# Reading Antibody Changes on a Carrier Domain

The target is a carrier domain-containing protein from the Terrabacteria group.

Target sequence: MTTINEDVFKIVAQVAKKKSEDLNLETRLAEDLMLKSMSKIELAALLENKFNITISNFEIRLPKNIKEIIELVQSKIK

Starting antibody, heavy then light chain, each numbered sequentially from its first residue: VH: EVQLQQSGAELVRPGALVKLSCKASGFTITSRVMHWVKQRPEQGLEWIGWIYPPMDKTIYDPRFRGKASITADTSSNTAYLQLSSLTSEDAAVYYCATTDTQTGIILEYWGQGTTLTVSA VL: DIQMTQSPSSLFASLGGKVTITCKASQDIENELAWFQHKPGKGPRLLIHYASTLQPGIPSRFSGSGSGRDYSFSISNLEPEDIATYYCLQYEDGYTFGGGTKLEIK

Predicted complex (target, then binder):
Amino acid sequence: MTTINEDVFKIVAQVAKKKSEDLNLETRLAEDLMLKSMSKIELAALLENKFNITISNFEIRLPKNIKEIIELVQSKIK
Amino acid sequence: EVQLQQSGAELVRPGALVKLSCKASGFTITSRVMHWVKQRPEQGLEWIGWIYPPMDKTIYDPRFRGKASITADTSSNTAYLQLSSLTSEDAAVYYCATTDTQTGIILEYWGQGTTLTVSA
Amino acid sequence: DIQMTQSPSSLFASLGGKVTITCKASQDIENELAWFQHKPGKGPRLLIHYASTLQPGIPSRFSGSGSGRDYSFSISNLEPEDIATYYCLQYEDGYTFGGGTKLEIK
């Protein structure tokens, strides 16, 4: 059993081609990981599949760091 | 039917503060990003910022930091734009507009505009 | 900061004719570009989003195209109701309107 945080870190690491242990809650998607619009589409798809939620292309652009991705995921899980 | 109803025209003095409102009907603002846009006749349209009410998250154009403050009240389904330290350069028509977070259609619906006049 | 250069700043055209307006971005905006119509006394109206996708209820004589940095907007079979100022907006990074194009029809 893994936490939401652990699963989000693994997915972000996969998209960014980094190790999950090199990431933290304050890691910025654009400035630190250099994720572009197409990478954010992949990110949304992986999060949707993992958590069985729906994230639009606009919604995935709202988070600026990993903490905010976790908050987005948590807002979708009920 | 989606509708954005903005507050009425304002006449204010330099140095004052004003708060403009944008009441939504036909949808809940928790399903939208609510934007504000400034329009002066010779300057065209300028994007001010937006609020995403569920996360209480705001983003501003750098030119409006320290000038504009965007808030929302989900219980009244209303977004607000506060402008401080008013000068003649703030005299403009201000629009609210929405982006649907599910479709992502940018600035899909607009309010009618609120005219702000700044006079001594 | 993404800059948008919209051309021309004003246009005259004849009823039934065709006009084309262009917007050039300072960098690739990946088709994240919208076109708006603005008439005095009203809020702007979204015509086209994602470079070429026409909003429901907008006549098919309006069209958009382009990619990368270079985008075009056209109105064919011009009607008197098309008198307005038109704006592009990039939304790839931040939100930047073009300078606008005032269309007049005779």

Every structure here, and every rise, fall or tie in binding, is a computational estimate rather than a laboratory measurement.

## Round 1: heavy I105L + light E92Q

Heavy I105 sat in CDR-H3 and light E92 in CDR-L3. The model gave no trustworthy placement of the starting antibody on the target, so neither residue's contacts could be read. I105L swapped one nonpolar side chain for another, while E92Q removed a negative charge.

The pair was predicted to bind about as well as the start, which remained the current lead. The placement was still unreliable, so the contacts offer no explanation.

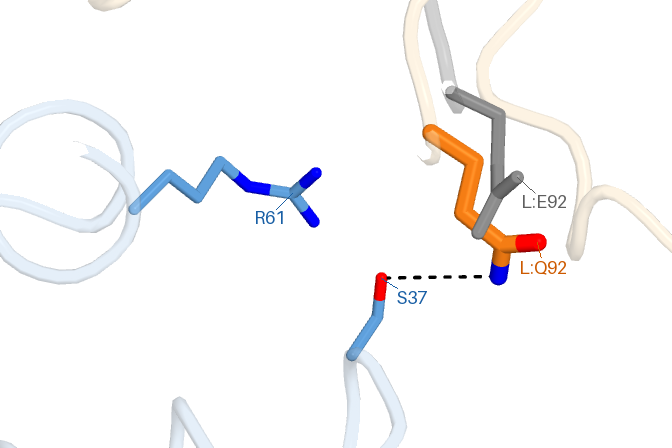
Close-up of light E92Q, with the old side chain gray, the new one orange and the target's S37 and R61 blue. Each close-up shows one of several predicted models, with close polar atoms joined by dashes; the text counts only contacts that most of the models share.

## Round 2: heavy T99Q + heavy I105L + heavy I106T

All three changes fell in CDR-H3, again with no readable contacts beforehand. T99Q lengthened a polar side chain, I105L kept a nonpolar one, and I106T replaced a nonpolar residue with a polar one.

The trio was predicted to strengthen binding and became the current lead. Heavy Q99 now brushed the target's F58, while L105 and T106 held no lasting contact. So faint a touch hardly accounts for the gain, and the three changes were not separated.

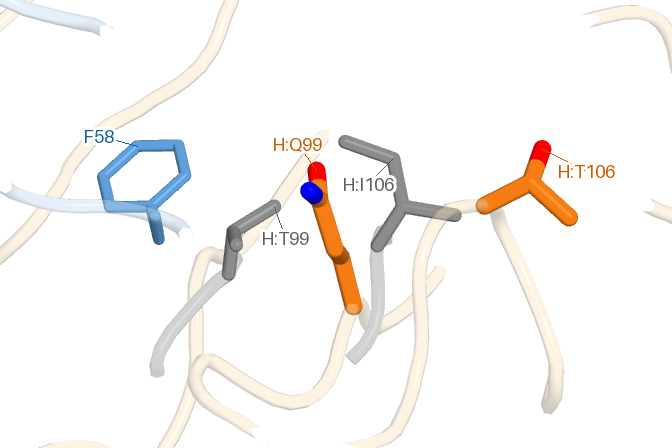
Close-up of heavy T99Q and I106T, with the target's F58.

## Round 3: light E92Q

This change returned alone, on the new lead. Light E92 now had a readable role: its backbone hydrogen-bonded to the target's R61.

The variant scored level with the current lead, which stayed in place. Light Q92 kept that backbone bond and added a hydrogen bond to S37, but neighboring light Y91 lost its own backbone bond to R61. The gain and the loss may have offset each other.

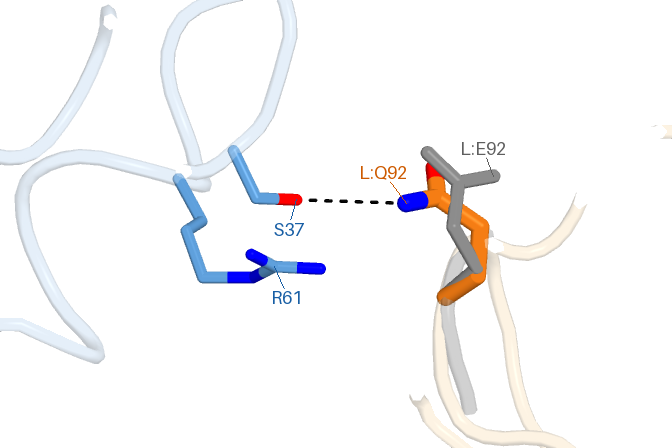
Close-up of light E92Q, with the target's S37 and R61.

## Round 4: heavy Q99S

Heavy Q99, in CDR-H3, made only slight contact with the target's F58. Serine is also polar, but much shorter.

Alone, this change was predicted to weaken binding greatly, and the lead stood. The model no longer found a dependable placement, so no new contacts could be read. Serine's shorter reach toward F58 is a plausible cause, although the original contact was slight for so large a drop.

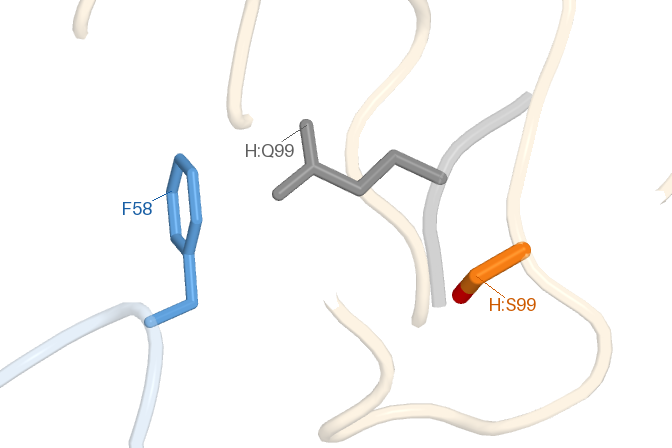
Close-up of heavy Q99S, with the target's F58.

## Round 5: heavy V33G + light E30V + light E92N

Heavy V33, in CDR-H1, packed against the target's F58. Light E30, in CDR-L1, packed on K36 and hydrogen-bonded to S37, including its backbone. Light E92 contributed its backbone bond to R61.

The combination scored far below the current lead, which was kept. The placement became unreliable, hiding any new contacts. Losing E30's negative charge beside the positive K36 probably hurt, but three changes came together and none can be blamed alone.

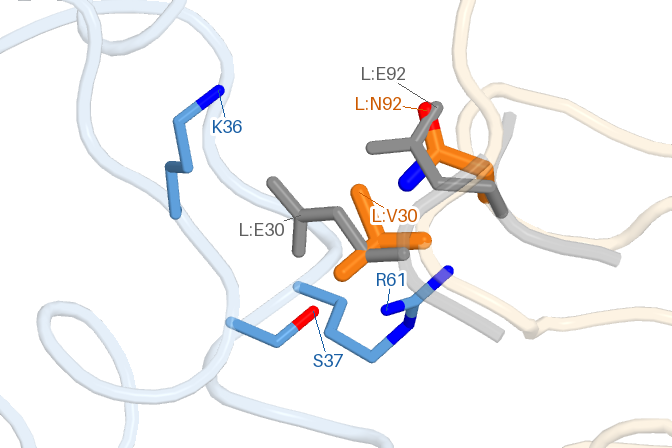
Close-up of light E30V and E92N, with the target's K36, S37 and R61.

## Round 6: heavy D100E + light E92Q

Heavy D100, in CDR-H3, had no lasting contact with the target. Light E92 still held R61 through its backbone. D100E kept the negative charge on a longer side chain.

The pair was predicted to bind much worse, so the lead did not move. No reliable placement remained to show why. Light E92Q had been neutral alone on this same lead, which points to D100E or to the pairing.

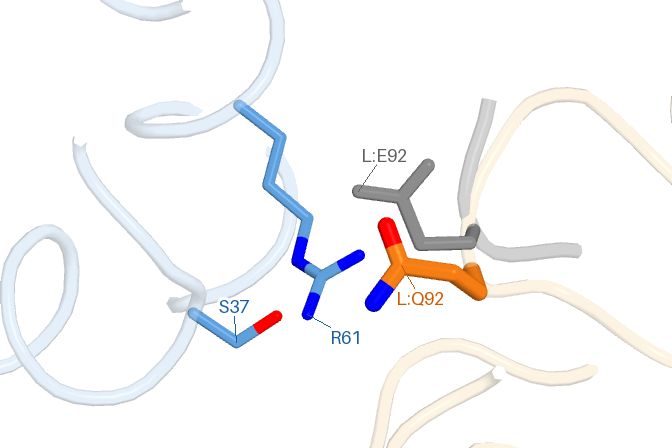
Close-up of light E92Q, with the target's S37 and R61.

## Round 7: heavy D100E + heavy L107I + light E32D

Heavy D100 and L107, both in CDR-H3, lacked lasting target contacts. Light E32, in CDR-L1, formed a salt bridge with the target's R61 and a hydrogen bond with S37. Aspartate keeps the charge on a shorter side chain.

Together these changes were predicted to strengthen binding greatly, giving a new current lead. Light D32 kept the salt bridge but lost the S37 bond. Heavy E100 and I107 still made no lasting contact. Elsewhere, heavy M55 now packed on E59, and heavy L105 on N57 and F58. That added packing may explain the gain, though no single change earns the credit.

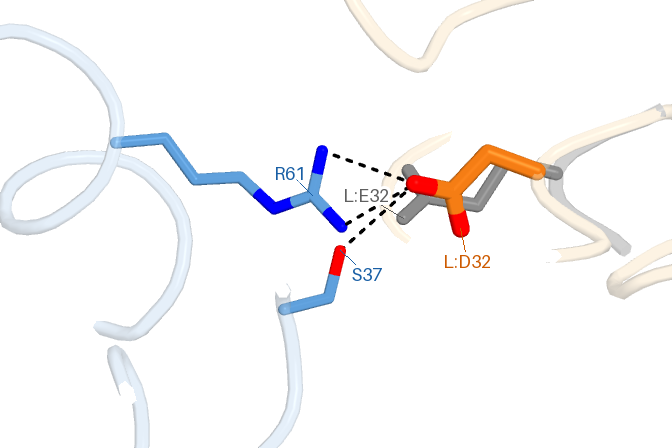
Close-up of light E32D, with the target's S37 and R61.

## Round 8: light E92Q

In the new lead, light E92 did more than before: it hydrogen-bonded to the target's S37 and formed a salt bridge with R61. Glutamine is similar in size but uncharged.

The change was predicted to bind better and was carried forward as the current lead. Yet light Q92 only grazed S37 and R61. The listed contacts got poorer while the prediction improved, so they do not explain this result.

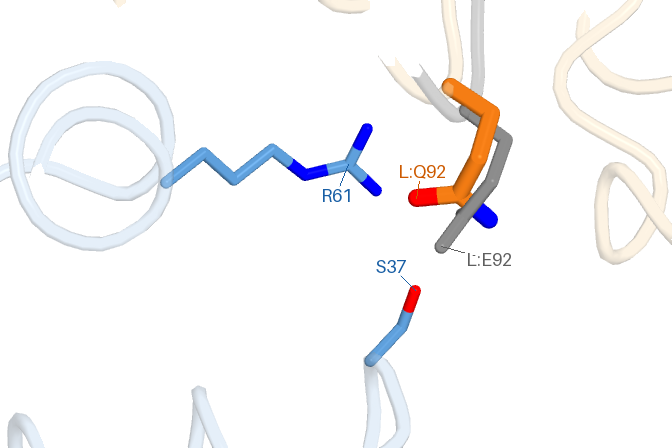
Close-up of light E92Q, with the target's S37 and R61.

## Round 9: heavy T28S + heavy Q99S + heavy E108D

Heavy T28, in CDR-H1, and E108, in CDR-H3, had no lasting target contact. Heavy Q99 lightly touched F58. All three replacements were shorter or smaller but kept the polar or charged character.

The trio scored far below the current lead, which was retained. The model again lost its dependable placement. Shortening Q99 is a reasonable suspect, since Q99S alone had been costly on an earlier lead, but this round does not isolate it.

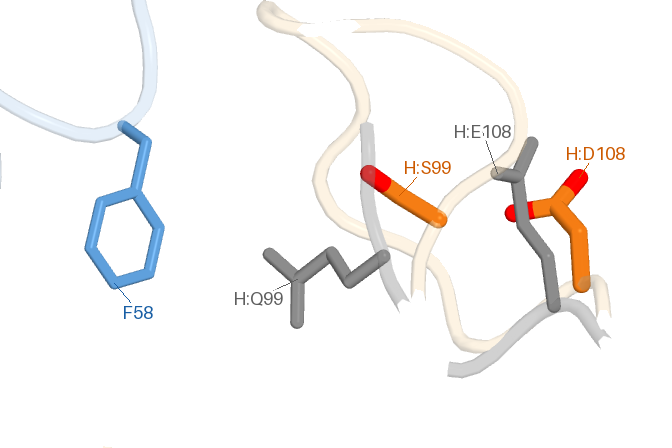
Close-up of heavy Q99S and E108D, with the target's F58.

## Round 10: heavy L105A + light Y91K

Heavy L105 packed against the target's N57, F58 and R61. Light Y91, in CDR-L3, held R61 by a backbone hydrogen bond.

The pair was predicted to weaken binding greatly, and the lead was unchanged. Heavy A105 lost its lasting contacts, while light K91 kept the backbone bond. Heavy T103 newly packed on N57, and light Q92 gained a backbone bond to R61. However, heavy Q102 lost its backbone bond to N57, and light D28 its salt bridge with K36. Alanine probably offers too little nonpolar surface at 105, though Y91K may also have contributed.

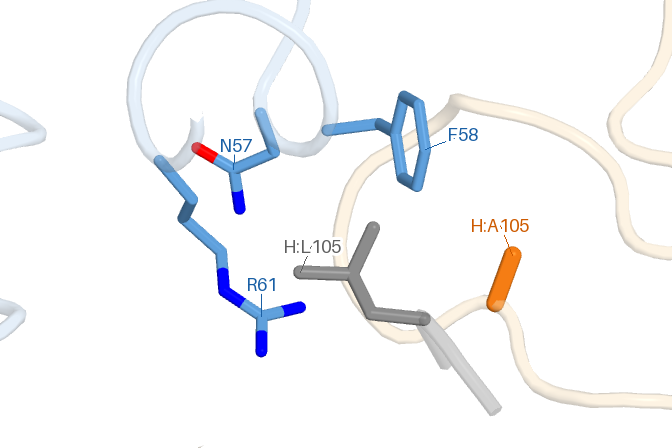
Close-up of heavy L105A, with the target's N57, F58 and R61.

## Round 11: heavy T28S

Here the CDR-H1 change from round 9 was tested alone. Heavy T28 made no lasting contact with the target.

The variant was predicted to bind about equally well, leaving the lead as it was. Heavy S28 also made no lasting contact, although light D28 lost its salt bridge with K36. Threonine and serine are both small and polar, which fits the small effect. T28S therefore seems unlikely to explain round 9 by itself.

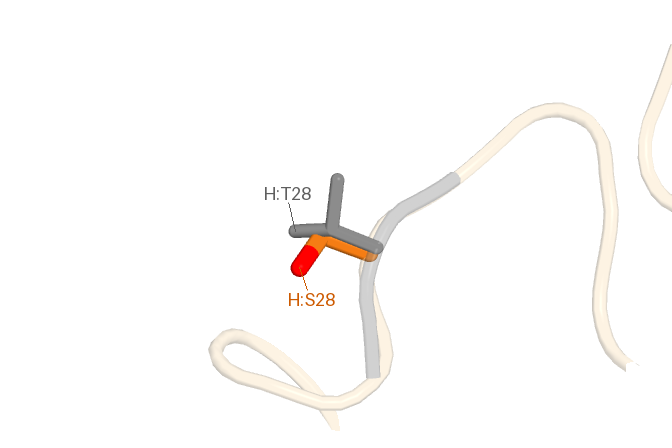
Close-up of heavy T28S, with no target residue close enough to be drawn.

## Round 12: heavy Q99S + heavy E108D

This was round 9 without T28S. Heavy Q99 still brushed the target's F58, and heavy E108 still lacked a lasting contact.

The pair was predicted to bind far worse, so the lead was kept. Neither S99 nor D108 made a lasting contact. Serine's shorter reach at 99 again offers a consistent explanation, but E108D was never tried alone and cannot be cleared.

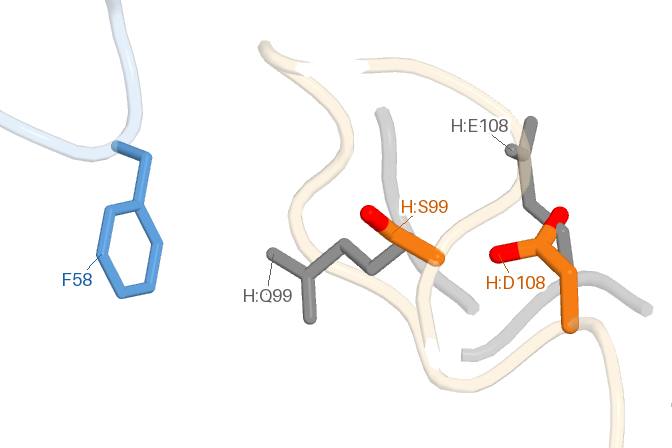
Close-up of heavy Q99S and E108D, with the target's F58.

## Round 13: heavy T101S + light D32Q + light Y91W

Heavy T101, in CDR-H3, formed backbone-to-backbone hydrogen bonds with the target's N57 and F58 and packed on F58. Light D32 formed a salt bridge with R61, which light Y91 also held through its backbone.

The combination scored far below the current lead, which remained. No reliable placement survived, so the new contacts are unknown. Uncharged glutamine cannot replace D32's salt bridge with R61, a likely part of the loss, but the changes were not separated.

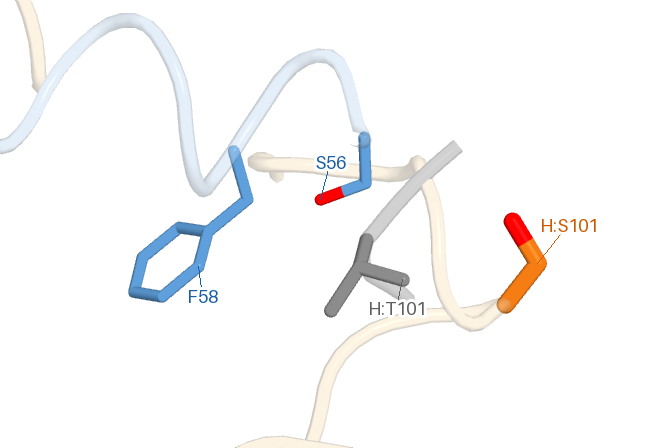
Close-up of heavy T101S, laid onto the earlier design's pose, with the target's S56 and F58.

## Round 14: heavy L105S + light D32E + light Q92E

Heavy L105 packed on N57, F58 and R61. Light D32 held R61 by a salt bridge, and light Q92 lightly touched S37 and R61.

The trio was predicted to weaken binding greatly, and the lead stood. The placement was again unreliable. Small, polar serine is a poor substitute for leucine against F58, which may have contributed. The two light-chain changes, each reversing an earlier step, remain possible causes too.

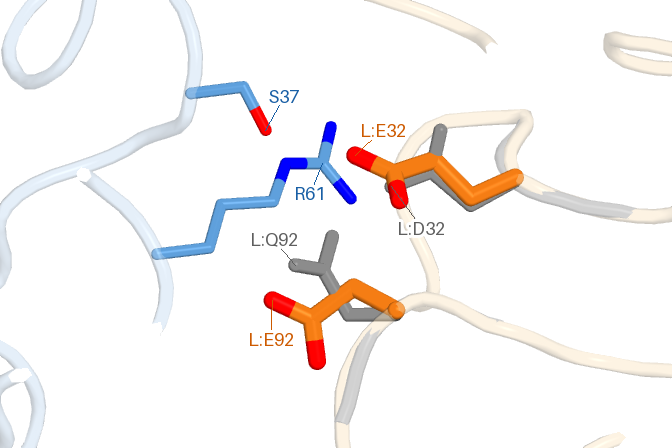
Close-up of light Q92E and D32E, laid onto the earlier design's pose, with the target's S37 and R61.

## Round 15: heavy P53L + heavy G104R

Heavy P53, in CDR-H2, and G104, in CDR-H3, had no lasting target contacts. The changes introduced a larger nonpolar side chain and a long, positively charged one.

The pair was predicted to strengthen binding and became the current lead. Neither L53 nor R104 gained a lasting contact, so the contacts do not explain the improvement or show which change mattered.

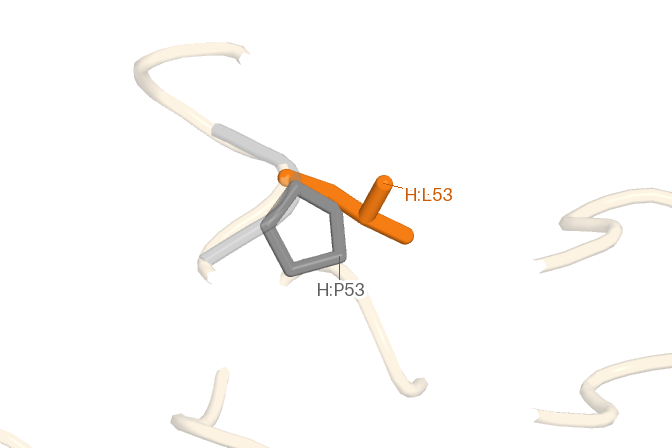
Close-up of heavy P53L, with no target residue close enough to be drawn.

## Round 16: heavy Y52S

Heavy Y52, in CDR-H2, packed on the target's F58 and E59 and hydrogen-bonded to E59. Serine removed the aromatic ring.

This single change was predicted to bind worse, and the lead was kept. Heavy S52 only skimmed F58. Heavy Q99 packed on F58 instead, while heavy M55 lost its packing on L72. Losing the large aromatic surface at 52 likely explains the drop.

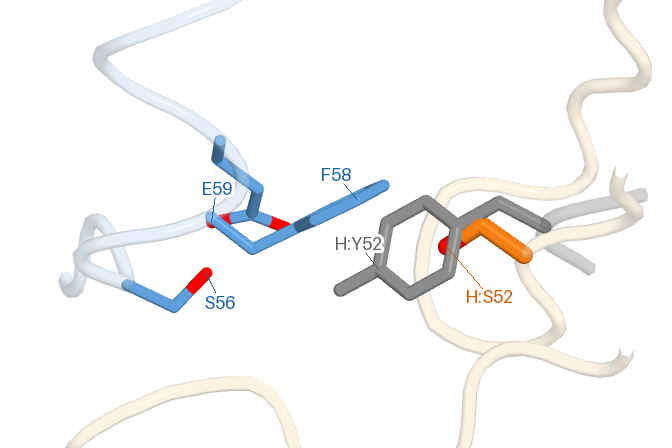
Close-up of heavy Y52S, with the target's S56, F58 and E59.

## Round 17: heavy K57R + heavy L105I

Heavy K57, in CDR-H2, lightly touched the target's L62. Heavy L105 packed on N57, F58 and R61. Both changes kept the general chemistry: positive for positive, nonpolar for nonpolar.

The pair scored below the current lead, which did not change. Heavy R57 kept its light touch, but I105 lost its lasting contacts, and heavy Q102 lost its packing and hydrogen bonds to N57. Heavy R104 also came near R61, placing like charges together. Isoleucine's different shape may suit this spot less well, though K57R was not tested separately.

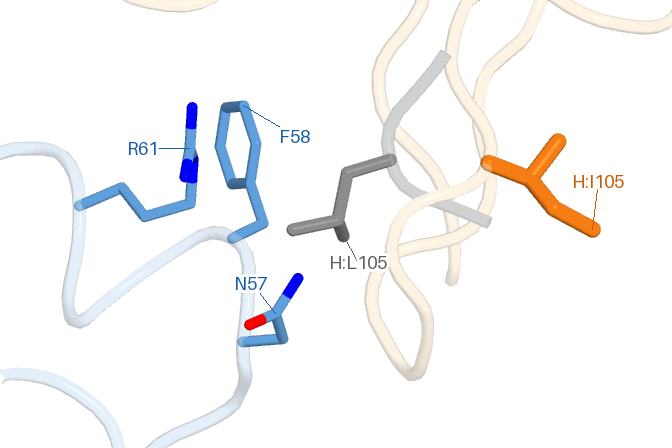
Close-up of heavy L105I, with the target's N57, F58 and R61.

## Round 18: light Q92N + light Y95S

Both residues lay in CDR-L3. Light Q92 lightly touched the target's S37 and R61, and light Y95 did the same with F58.

The pair was predicted to weaken binding, so the lead stayed. Light N92 kept its slight contacts, but S95 made none that lasted. Heavy Q99 packed on F58, heavy Q102 shifted its packing from N57 to S56, and light Y91 lost its backbone bond to R61. Losing Y95's aromatic ring near F58 may have mattered, but Q92N cannot be excluded.

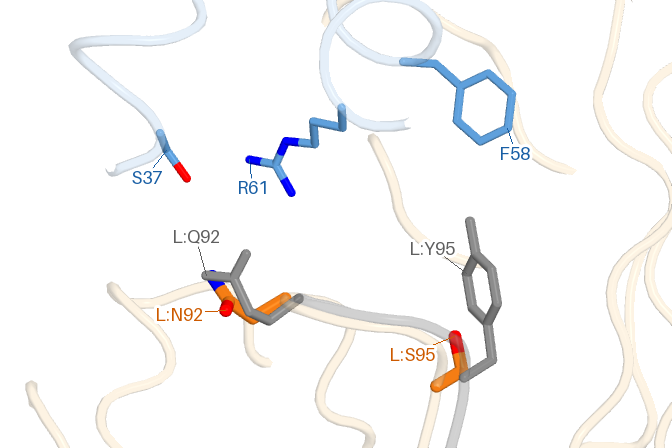
Close-up of light Q92N and Y95S, with the target's S37, F58 and R61.

## The final design

The lead from round 15 finished as the overall best, predicted to bind far better than the start and with a confident modelled placement. It carries heavy P53L, T99Q, D100E, G104R, I105L, I106T and L107I, plus light E32D and E92Q.

Final sequence: VH: EVQLQQSGAELVRPGALVKLSCKASGFTITSRVMHWVKQRPEQGLEWIGWIYLPMDKTIYDPRFRGKASITADTSSNTAYLQLSSLTSEDAAVYYCATQETQTRLTIEYWGQGTTLTVSA VL: DIQMTQSPSSLFASLGGKVTITCKASQDIENDLAWFQHKPGKGPRLLIHYASTLQPGIPSRFSGSGSGRDYSFSISNLEPEDIATYYCLQYQDGYTFGGGTKLEIK

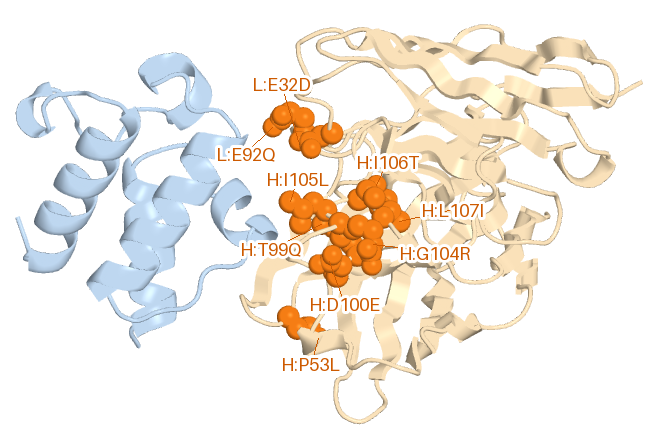
The whole final complex, with the target pale blue, the binder pale orange, and side chains that differ from the start shown as orange spheres.

## What this target wants from a binder

The predictions favor a heavy chain that covers the target's F58 with nonpolar and aromatic side chains. Heavy V33, W50, Y52 and L105 all pack there, and M55 covers nearby L62 and L72. The clearest evidence is at 52, where serine alone lowered the prediction. At 105, alanine, serine and isoleucine all appeared in weaker variants, always with other changes, so the preference for leucine is likely but not isolated.

CDR-H3 also needs polar contacts: heavy T101 and Q102 hydrogen-bond to the target around N57. At heavy 99, the predictions favor glutamine over serine, even though its own contact is slight.

The light chain suits the target's positive patch with negative side chains: D28 and E30 near K36, D32 at R61, and D93 at K64. D28 looks less critical, since its salt bridge vanished in round 11 at no predicted cost. More negative charge is not always better, because light E92Q helped in round 8.

The predictions advise against shrinking heavy Y52 or Q99, and urge caution about trimming L105 or removing the charges at light 30 and 32. They also leave open questions: heavy P53L and G104R helped together without visible contacts, and heavy D100E appeared in both a large loss and a large gain. Its value seems to depend on the changes around it.